Scientist: The target is a bacterial DNA-binding transcriptional regulator of the ArsR family: MDKQDTLAALAALSQETRLDIFRLLVEAGPEGRAVGRIGEALDLPSATLSFHLKELKHAGLVTVRRESRSLIYSASFSTMTGLIDYLTRNCCAGDPAACGIAPPTAAARKETA

The starting binder is a nanobody, numbered sequentially along its chain: QVQLQESGGGLVQAGGSLRLSCAASGRSISDYNMGWFRQAPGKEREFVAAIDPGGGNANYADSVKGRFTISRDNAKNTVYLQMNSLKPEDTAVYYCAAVREDDDDDSDIYWGQGTQVTVSS

The predicted pose of the binder on its target:
């Protein structure tokens, strides 16, 4: 992802309803969710849901496929990963552990006893 | 296929009211979810309000709840946004939008050209 793509994705996610939809679809995984199931899960009117899904799709955050008579929306995990990577690459003067991001070698296994 | 034309924008003092209209042509809006979006200078276009084809269910962005009311008149092929208690933060170009409710996977949002609303303090 470049900076412009990152800005578009962040702008699309900076609205409460669109963030909730995206989180639901991320949790659903690659299988996704039918539009009706998204609306039920989030108690969203169909008009609101329709506009927000199209906004997310335009920003590249979701994809849609047809299964029989249903439209299934899925999170774009490549876009999600690309967004996270853009925000974190070259962090901490090249030393992510210095910022407490992830201690790569300090995994404690004491609780196995 | 559907063409949208907004009107009713203008300059208004804070605390005042405006009513925007969106006239549709080319197709009946009776099968469309209708909405209003706005874009302030230097910001992304943001959702304001939406209403289903029957007019029974409307929803609003938190920033406008209680102040704005969306309505539709399918017989006149027109959508309205009543804006009350206007604040300088409401200054933006307001866009009417339409999207079909059905599950046609090629449906896009149809946009109007926008109408300017300026709220002076």
């Amino acid at each position: 992802m470049d900076k412009q793509d990152t800005l578009a994705a962040l702008a699309a996610l900076s609205q409460e309803t669109r963030l909730d939809i995206f989180r639901l679809l991320v949790e659903a995984g690659p299988e996704g969710r039918a539009v009706g199931r998204i609306g039920e899960a989030l108690d969203l009117p169909s008009a609101t849901l329709s506009f927000h899904l199209k906004e997310l799709k335009h920003a590249g955050l979701v994809t849609v496929r047809r299964e029989s008579r249903s439209l299934i929306y899925s999170a774009s995990f490549s876009t999600m990963t690309g967004l996270i990577d853009y925000l974190t690459r070259n962090c901490c003067a090249g030393d992510p552990a210095a910022c407490g991001i992830a201690p790569p070698t300090a995994a404690a296994r004491k609780e196995t006893a | 296929q559907v063409q949208l034309q907004e009107s009713g924008g203008g300059l208004v003092q804070a605390g005042g009211s405006l009513r925007l209209s969106c006239a549709a042509s080319g197709r009946s809006i009776s099968d469309y979810n209708m909405g209003w979006f706005r874009q302030a200078p230097g910001k992304e276009r943001e959702f304001v309000a939406a209403i289903d084809p029957g007019g029974g269910n409307a929803n609003y962005a938190d920033s406008v709840k209680g102040r704005f009311t969306i309505s539709r008149d399918n017989a006149k092929n027109t959508v309205y946004l009543q804006m009350n208690s206007l604040k300088p933060e409401d200054t933006a170009v307001y866009y009417c939008a339409a999207v079909r409710e059905d599950d046609d996977d090629d449906s896009d949002i149809y946009w109007g050209q926008g109408t300017q609303v300026t709220v002076s303090s």

Colleague: Every structure and outcome here is a computed prediction, with no experimental confirmation.

Scientist: Would p.Asp105Arg + p.Ile109Phe bind better or worse than the starting nanobody?

Colleague: Worse, by prediction, so the start remains the running best. Both replacements are in CDR3. Asp105 grazes the target's Lys54 and Leu71, while arginine finds no lasting contact, perhaps repelled by that lysine. Phe109 rests against the target's Phe51 and Lys54 just as isoleucine does.

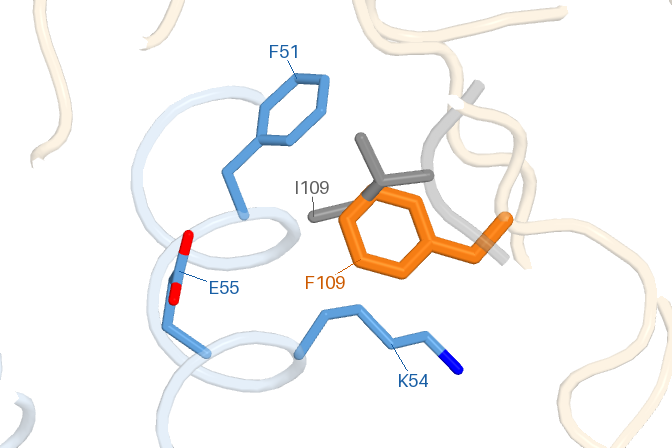
The p.Ile109Phe replacement beside target Phe51, Lys54 and Glu55, with old side chains gray, new ones orange and target residues blue. In every panel, a dashed line is a polar contact in that particular model; only those that persist from model to model count as bonds in the text.

Scientist: How would you characterise the impact of p.Met34Gly + p.Ala97Ile on the bound state?

Colleague: It is greatly destabilised in the model, with no reliable pose. In the running best, CDR1's Met34 brushes the target's Phe51 and CDR3's Ala97 packs against it. Glycine may loosen the nanobody's core, or isoleucine may crowd the ring.

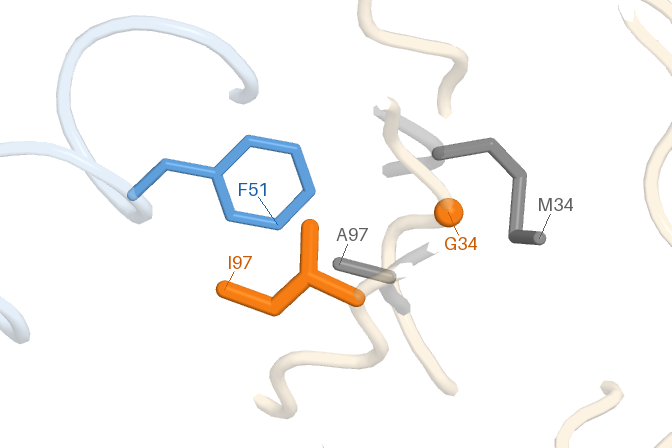
The p.Met34Gly + p.Ala97Ile replacements with target Phe51.

Scientist: Any binding benefit from p.Asn33Asp + p.Asn59Ile?

Colleague: None. It's a large predicted liability, leaving the placement uncertain. CDR1's Asn33 lies against target Ala47 and hydrogen-bonds to Ser50; CDR2's Asn59 lies against target Pro45 and hydrogen-bonds to Thr48. Aspartate brings a charge to an uncharged patch, and isoleucine's side chain cannot hydrogen-bond. Either could matter.

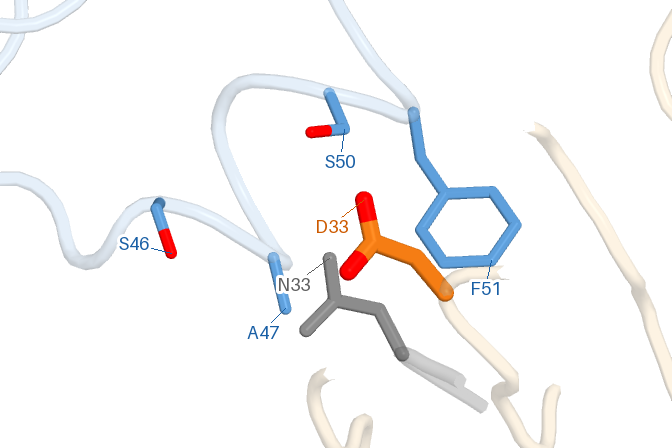
The p.Asn33Asp replacement near target Ser46, Ala47, Ser50 and Phe51.

Scientist: Would p.Gly35Glu + p.Asp104Phe bind better or worse than the running best?

Colleague: Far worse, the model predicts, and no convincing complex forms. The binder's Gly35 just reaches target Phe51, so glutamate may bury a charge where there is little room. Phenylalanine also removes CDR3's Asp104, an acid lightly touching target Arg66 and Leu71.

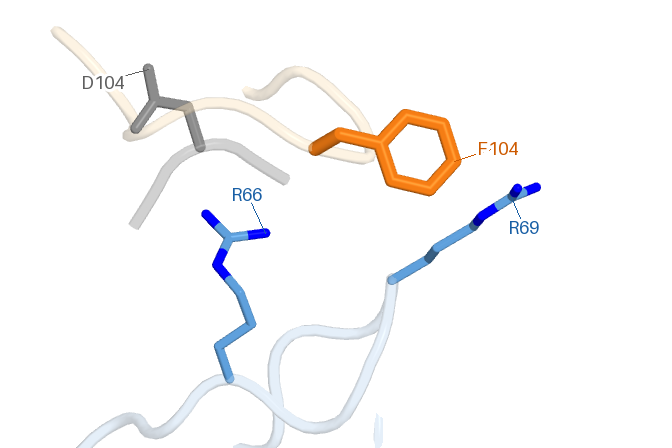
The p.Asp104Phe replacement, overlaid on the earlier pose, near target Arg66 and Arg69.

Scientist: What does p.Glu101Ser + p.Asp106Gln do to the bound state?

Colleague: It is predicted to be stabilised, and this design becomes the running best. Glu101 only skims target Ser46, and Asp106, Ser101 and Gln106 have no steady target contacts. Elsewhere in CDR3, however, Asp103 gains a salt bridge and Ser107 a hydrogen bond, both with target Lys54. Thinning the loop's crowded negative charges may let it settle differently.

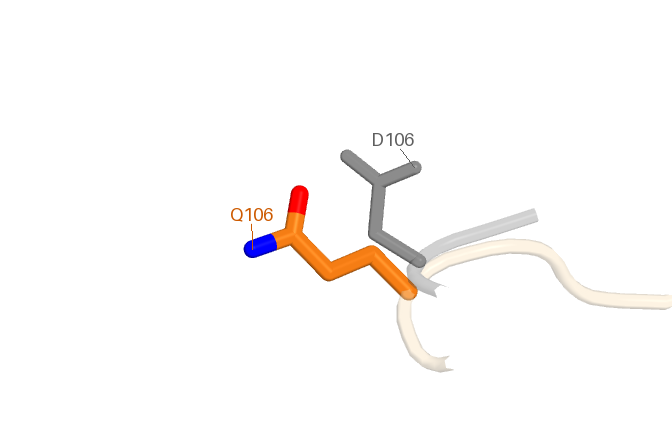
The p.Asp106Gln replacement, with no target residue close enough to draw.

Scientist: Does binding gain from p.Asn33Thr + p.Asp52Lys?

Colleague: No, it's a severe predicted liability, without a trustworthy pose. Threonine branches close to the backbone and may not reproduce Asn33's fit against target Ala47 and Ser50. In CDR2, lysine lengthens and reverses the charge of Asp52, which grazes the same alanine.

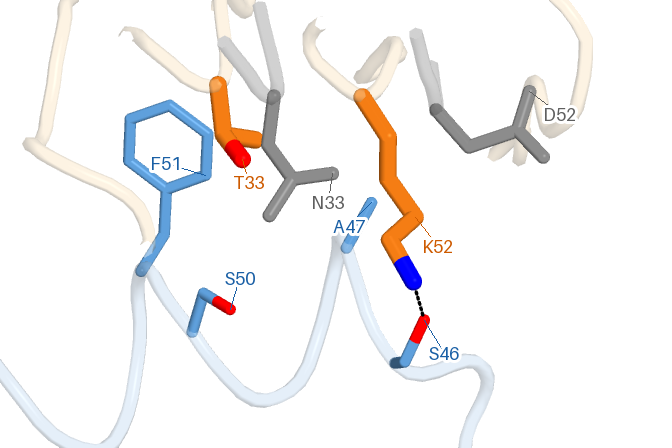
The p.Asn33Thr + p.Asp52Lys replacements near target Ser46, Ala47, Ser50 and Phe51.

Scientist: Is p.Ala97Phe + p.Asp103Asn a better or worse binder than the running best?

Colleague: Much worse by prediction, with no dependable placement. Phenylalanine may be too large for Ala97's spot against target Phe51. Asp103 packs against target Leu71 and pairs with Lys54, and neutral asparagine cannot keep that salt bridge.

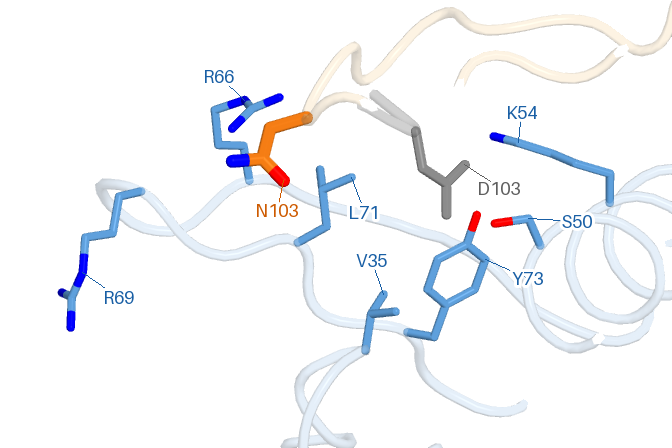
The p.Asp103Asn replacement, overlaid on the earlier pose, with target Lys54, Leu71 and neighbours.

Scientist: How does p.Asp103Glu + p.Asp104Thr affect the bound state?

Colleague: The model has it stabilised, so both replacements join the running best. Position 103 gives up its salt bridge to target Lys54 for light touches on Val35, Gly36 and Leu71. Position 104 loses a backbone hydrogen bond to that lysine and now brushes target Arg66, Arg69, Ser70 and Leu71.

The rest of the loop shifts too. Asp105 takes up a backbone bond to target Lys54 but leaves Val64, Gln106 packs against target Leu71, and Ser107 loses the bond it had gained. These exchanges don't clearly explain the improvement.

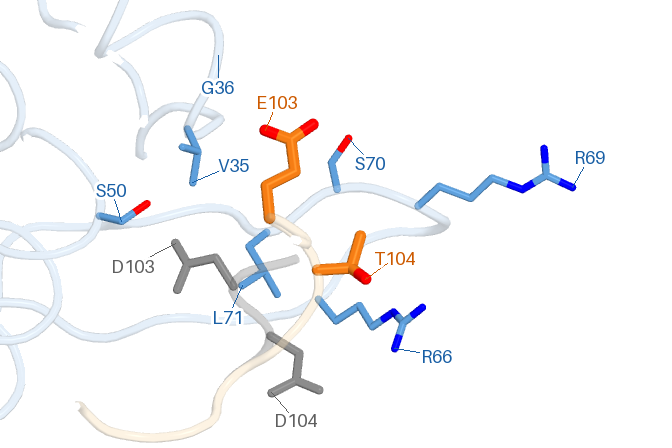
The p.Asp103Glu + p.Asp104Thr replacements near target Val35, Gly36, Arg66, Arg69 and Leu71.

Scientist: Any binding benefit from p.Asn59Thr + p.Thr104Ser?

Colleague: No predicted benefit, no harm, and the running best stands. Thr59 preserves the packing on target Pro45 and the hydrogen bond to Thr48, so a small hydroxyl side chain seems able to stand in for the amide. Ser104 makes a backbone hydrogen bond to target Arg66, without a net gain.

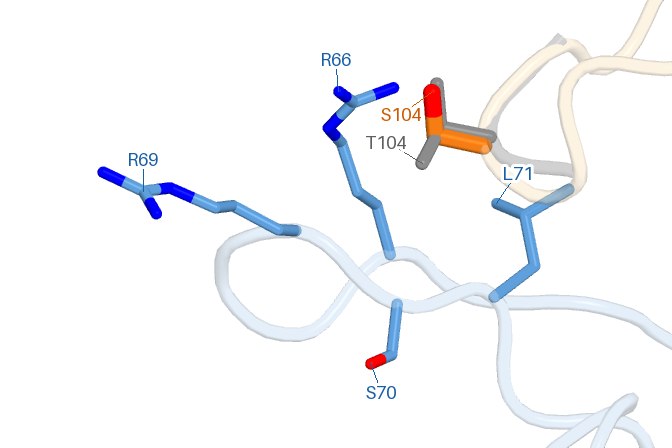
The p.Thr104Ser replacement beside target Arg66, Arg69, Ser70 and Leu71.

Scientist: Would p.Asn59Glu + p.Ala97Tyr bind better or worse?

Colleague: Far worse in the prediction, which cannot place it confidently. Glutamate brings length and charge to Asn59's site beside target Pro45 and Thr48. Tyrosine puts another bulky ring where Ala97 meets target Phe51.

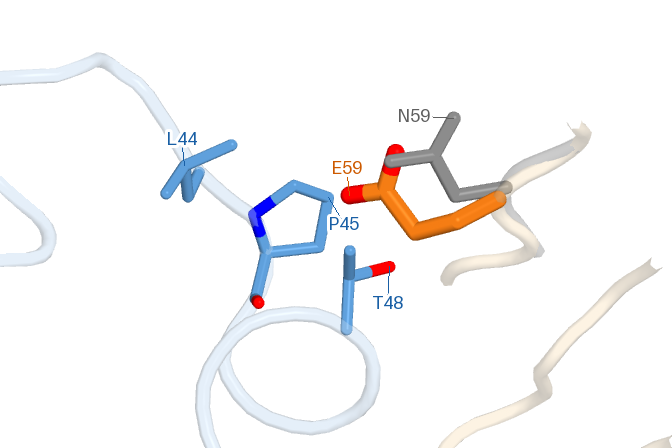
The p.Asn59Glu replacement, overlaid on the earlier pose, near target Leu44, Pro45 and Thr48.

Scientist: How would you characterise the bound state with p.Thr104Asp + p.Gln106Pro?

Colleague: Destabilised, according to the model. Asp104 turns a light touch into a salt bridge with target Arg66, but Pro106 loses glutamine's packing against target Leu71 and may restrict the loop's shape. A new salt bridge doesn't guarantee a better design.

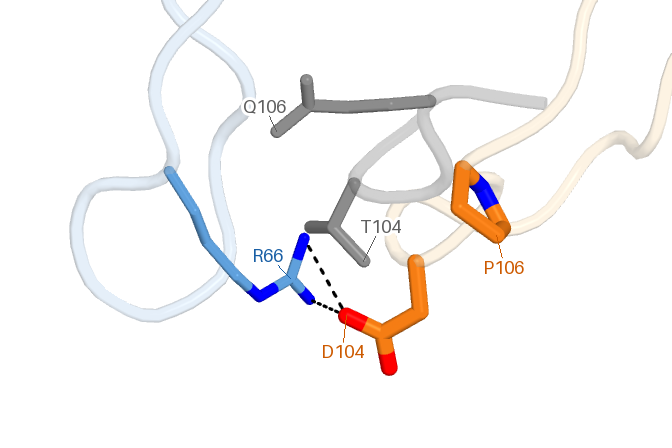
The p.Thr104Asp + p.Gln106Pro replacements near target Arg66, with the old binder overlaid on the new pose.

Scientist: Is there a binding benefit from p.Asn33Val + p.Asn59Tyr?

Colleague: None. The predicted cost is large, and the pose is unresolved. Valine's side chain cannot make Asn33's hydrogen bond to target Ser50, while tyrosine may be too bulky for Asn59's place by target Pro45 and Thr48.

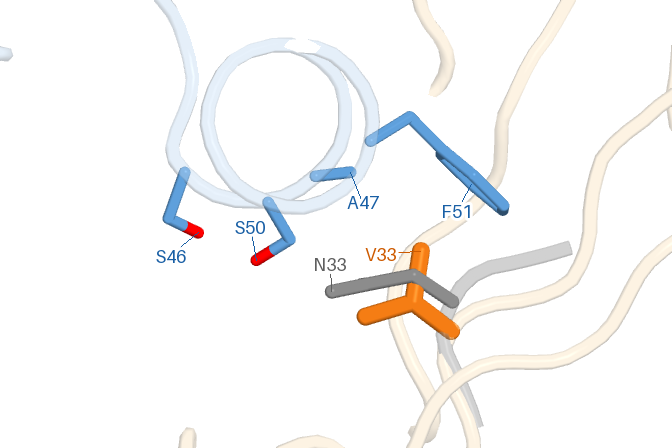
The p.Asn33Val replacement near target Ser46, Ala47, Ser50 and Phe51.

Scientist: Would p.Gly35Arg + p.Glu103Gly bind better or worse than the running best?

Colleague: Much worse, as modelled, with no credible complex. Arginine, like glutamate earlier, puts a long, charged side chain where the binder's Gly35 approaches target Phe51. Gly103 also gives up the side chain near target Val35, Gly36 and Leu71, and may slacken CDR3.

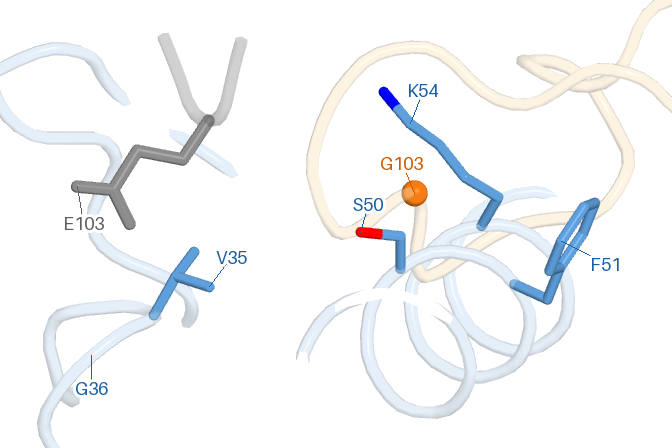
The p.Glu103Gly replacement, overlaid on the earlier pose, near target Val35, Gly36, Ser50, Phe51 and Lys54.

Scientist: What is the impact of p.Ile51Tyr + p.Asp105Asn on the bound state?

Colleague: Strong predicted destabilisation, and no firm pose. CDR2's Ile51 hardly touches target Ala47, and Asp105 bonds to target Lys54 through its backbone, which asparagine could also do. The contacts don't explain this, though tyrosine might disturb the nanobody's fold or the lost charge might matter.

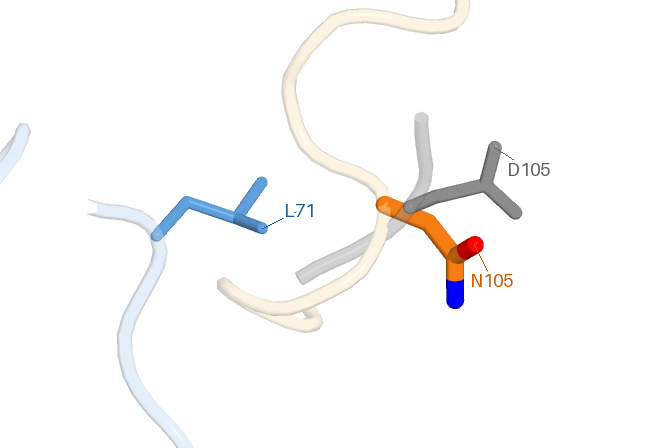
The p.Asp105Asn replacement beside target Leu71.

Scientist: Any binding benefit from p.Thr104Ser + p.Ile109Val?

Colleague: No, it's a predicted liability. Ser104 makes a backbone bond to target Arg66 and packs against Arg69, but Asp105 loses its bond to target Lys54. Ile109 spans target Phe51, Lys54 and Glu55, whereas shorter valine misses Glu55. Since Ser104 appeared in a design that changed little, valine is the likelier cause, though it isn't isolated.

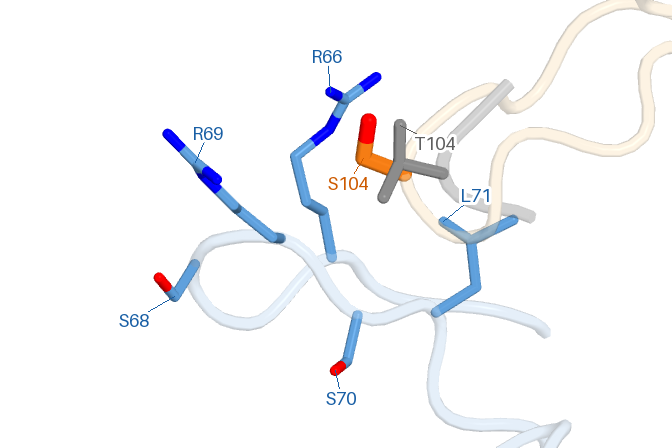
The p.Thr104Ser replacement beside target Arg66, Ser68, Arg69, Ser70 and Leu71.

Scientist: Does p.Val99Gly + p.Thr104Asp bind better or worse than the running best?

Colleague: Far worse, by prediction. CDR3's Val99 packs against target Phe51 and Lys54, while glycine barely reaches Phe51, probably leaving a hydrophobic gap. Asp104 only grazes target Lys54 and Leu71 this time. The binder's Asn33 loses its bond to target Ser50, and new packing of Phe37 on target Glu55 and Asn59 on target Thr48 doesn't compensate.

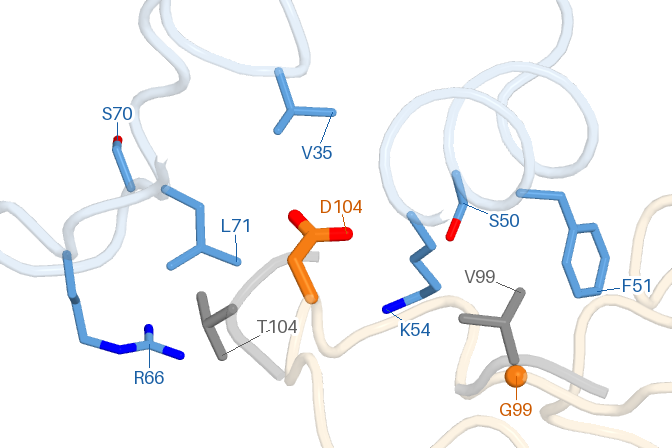
The p.Val99Gly + p.Thr104Asp replacements with target Phe51, Lys54, Arg66, Leu71 and neighbours.

Scientist: How does the bound state respond to p.Asn33Val + p.Ile109Arg?

Colleague: It is heavily destabilised in the model, with no reliable arrangement. Valine again removes the amide that bonds to target Ser50. Arginine replaces Ile109's hydrophobic cover on target Phe51 with a positive charge near target Lys54.

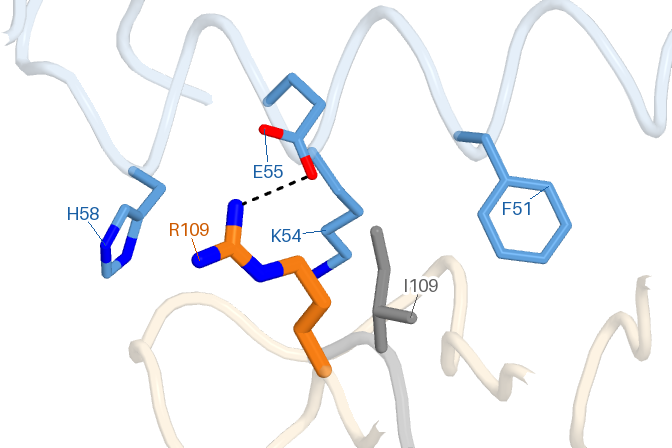
The p.Ile109Arg replacement near target Phe51, Lys54, Glu55 and His58.

Scientist: Does p.Ala97Val + p.Gln106Ile help binding?

Colleague: No, the predicted penalty is large and the placement uncertain. Even valine may overfill Ala97's space against target Phe51. Isoleucine could in principle pack against target Leu71 as Gln106 does, but its branching may not suit the loop.

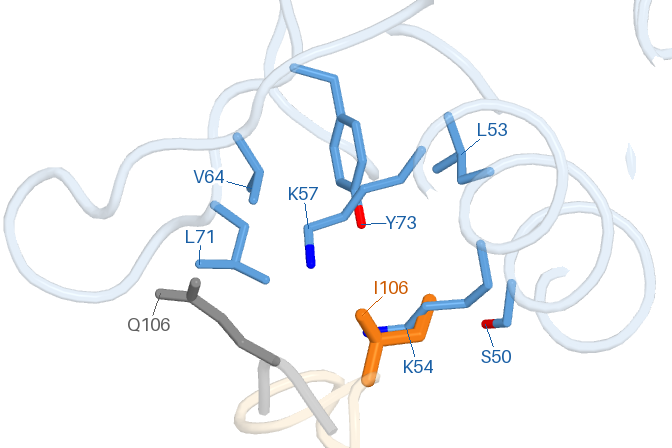
The p.Gln106Ile replacement, overlaid on the earlier pose, with target Lys54, Val64, Leu71 and neighbours.

Scientist: Would p.Asn33His + p.Asp105Glu bind better or worse than the running best?

Colleague: Better, the model predicts, and both replacements are kept. His33 packs against target Ser46 and Ala47, giving up the bond to Ser50, which the binder's Glu103 now supplies. Glu105 exchanges a backbone bond to target Lys54 for one to Lys57. It also lies along target Val64, Arg65, Arg66 and Leu71, forming a salt bridge with Arg66 and hydrogen-bonding to its backbone. Its extra reach plausibly helps, though the credit can't be divided.

Elsewhere, the binder's Phe37 and Asn59 gain packing on target Glu55 and Thr48 respectively. Val99 and Ser107 lose contacts with target Lys54, and Gln106 leaves target Leu71.

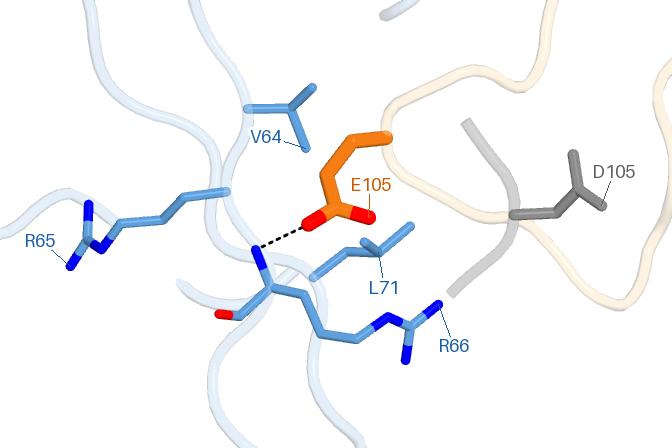
The p.Asp105Glu replacement beside target Val64, Arg65, Arg66 and Leu71, with the old binder overlaid on the new pose.

Scientist: Which design is best overall?

Colleague: That one, carrying p.Asn33His + p.Glu101Ser + p.Asp103Glu + p.Asp104Thr + p.Asp105Glu + p.Asp106Gln. It is predicted to bind far better than the start, with moderate confidence in its interface. Its sequence is: QVQLQESGGGLVQAGGSLRLSCAASGRSISDYHMGWFRQAPGKEREFVAAIDPGGGNANYADSVKGRFTISRDNAKNTVYLQMNSLKPEDTAVYYCAAVRSDETEQSDIYWGQGTQVTVSS

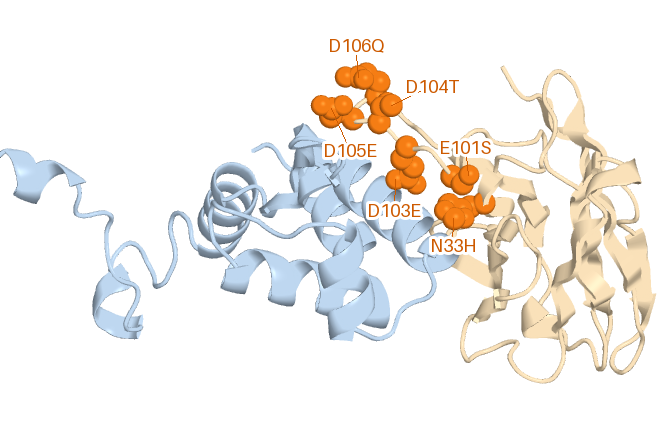
The whole final complex, with the target pale blue, the binder pale orange and side chains differing from the start as orange spheres.

Scientist: So what does this target want from a binder?

Colleague: The predictions favor a close hydrophobic fit around target Phe51, supplied by the binder's Phe37, Ala50, Ala97, Val99 and Ile109. At target residues 45 to 48, they favor histidine or asparagine at binder position 33, and a compact polar residue, asparagine or threonine, at 59. They also favor well-placed CDR3 acids: Glu103 reaches target Ser50 and Lys54, and Glu105 reaches target Arg66 on the strand, while binder positions 101, 104 and 106 can be neutral.

Because the replacements come in pairs, the warnings are inferences. The predictions argue against enlarging the binder's Gly35 or Ala97, shrinking Val99 or Ile109, putting branched residues at 33 or bulky ones at 59, and bringing positive charge near target Lys54.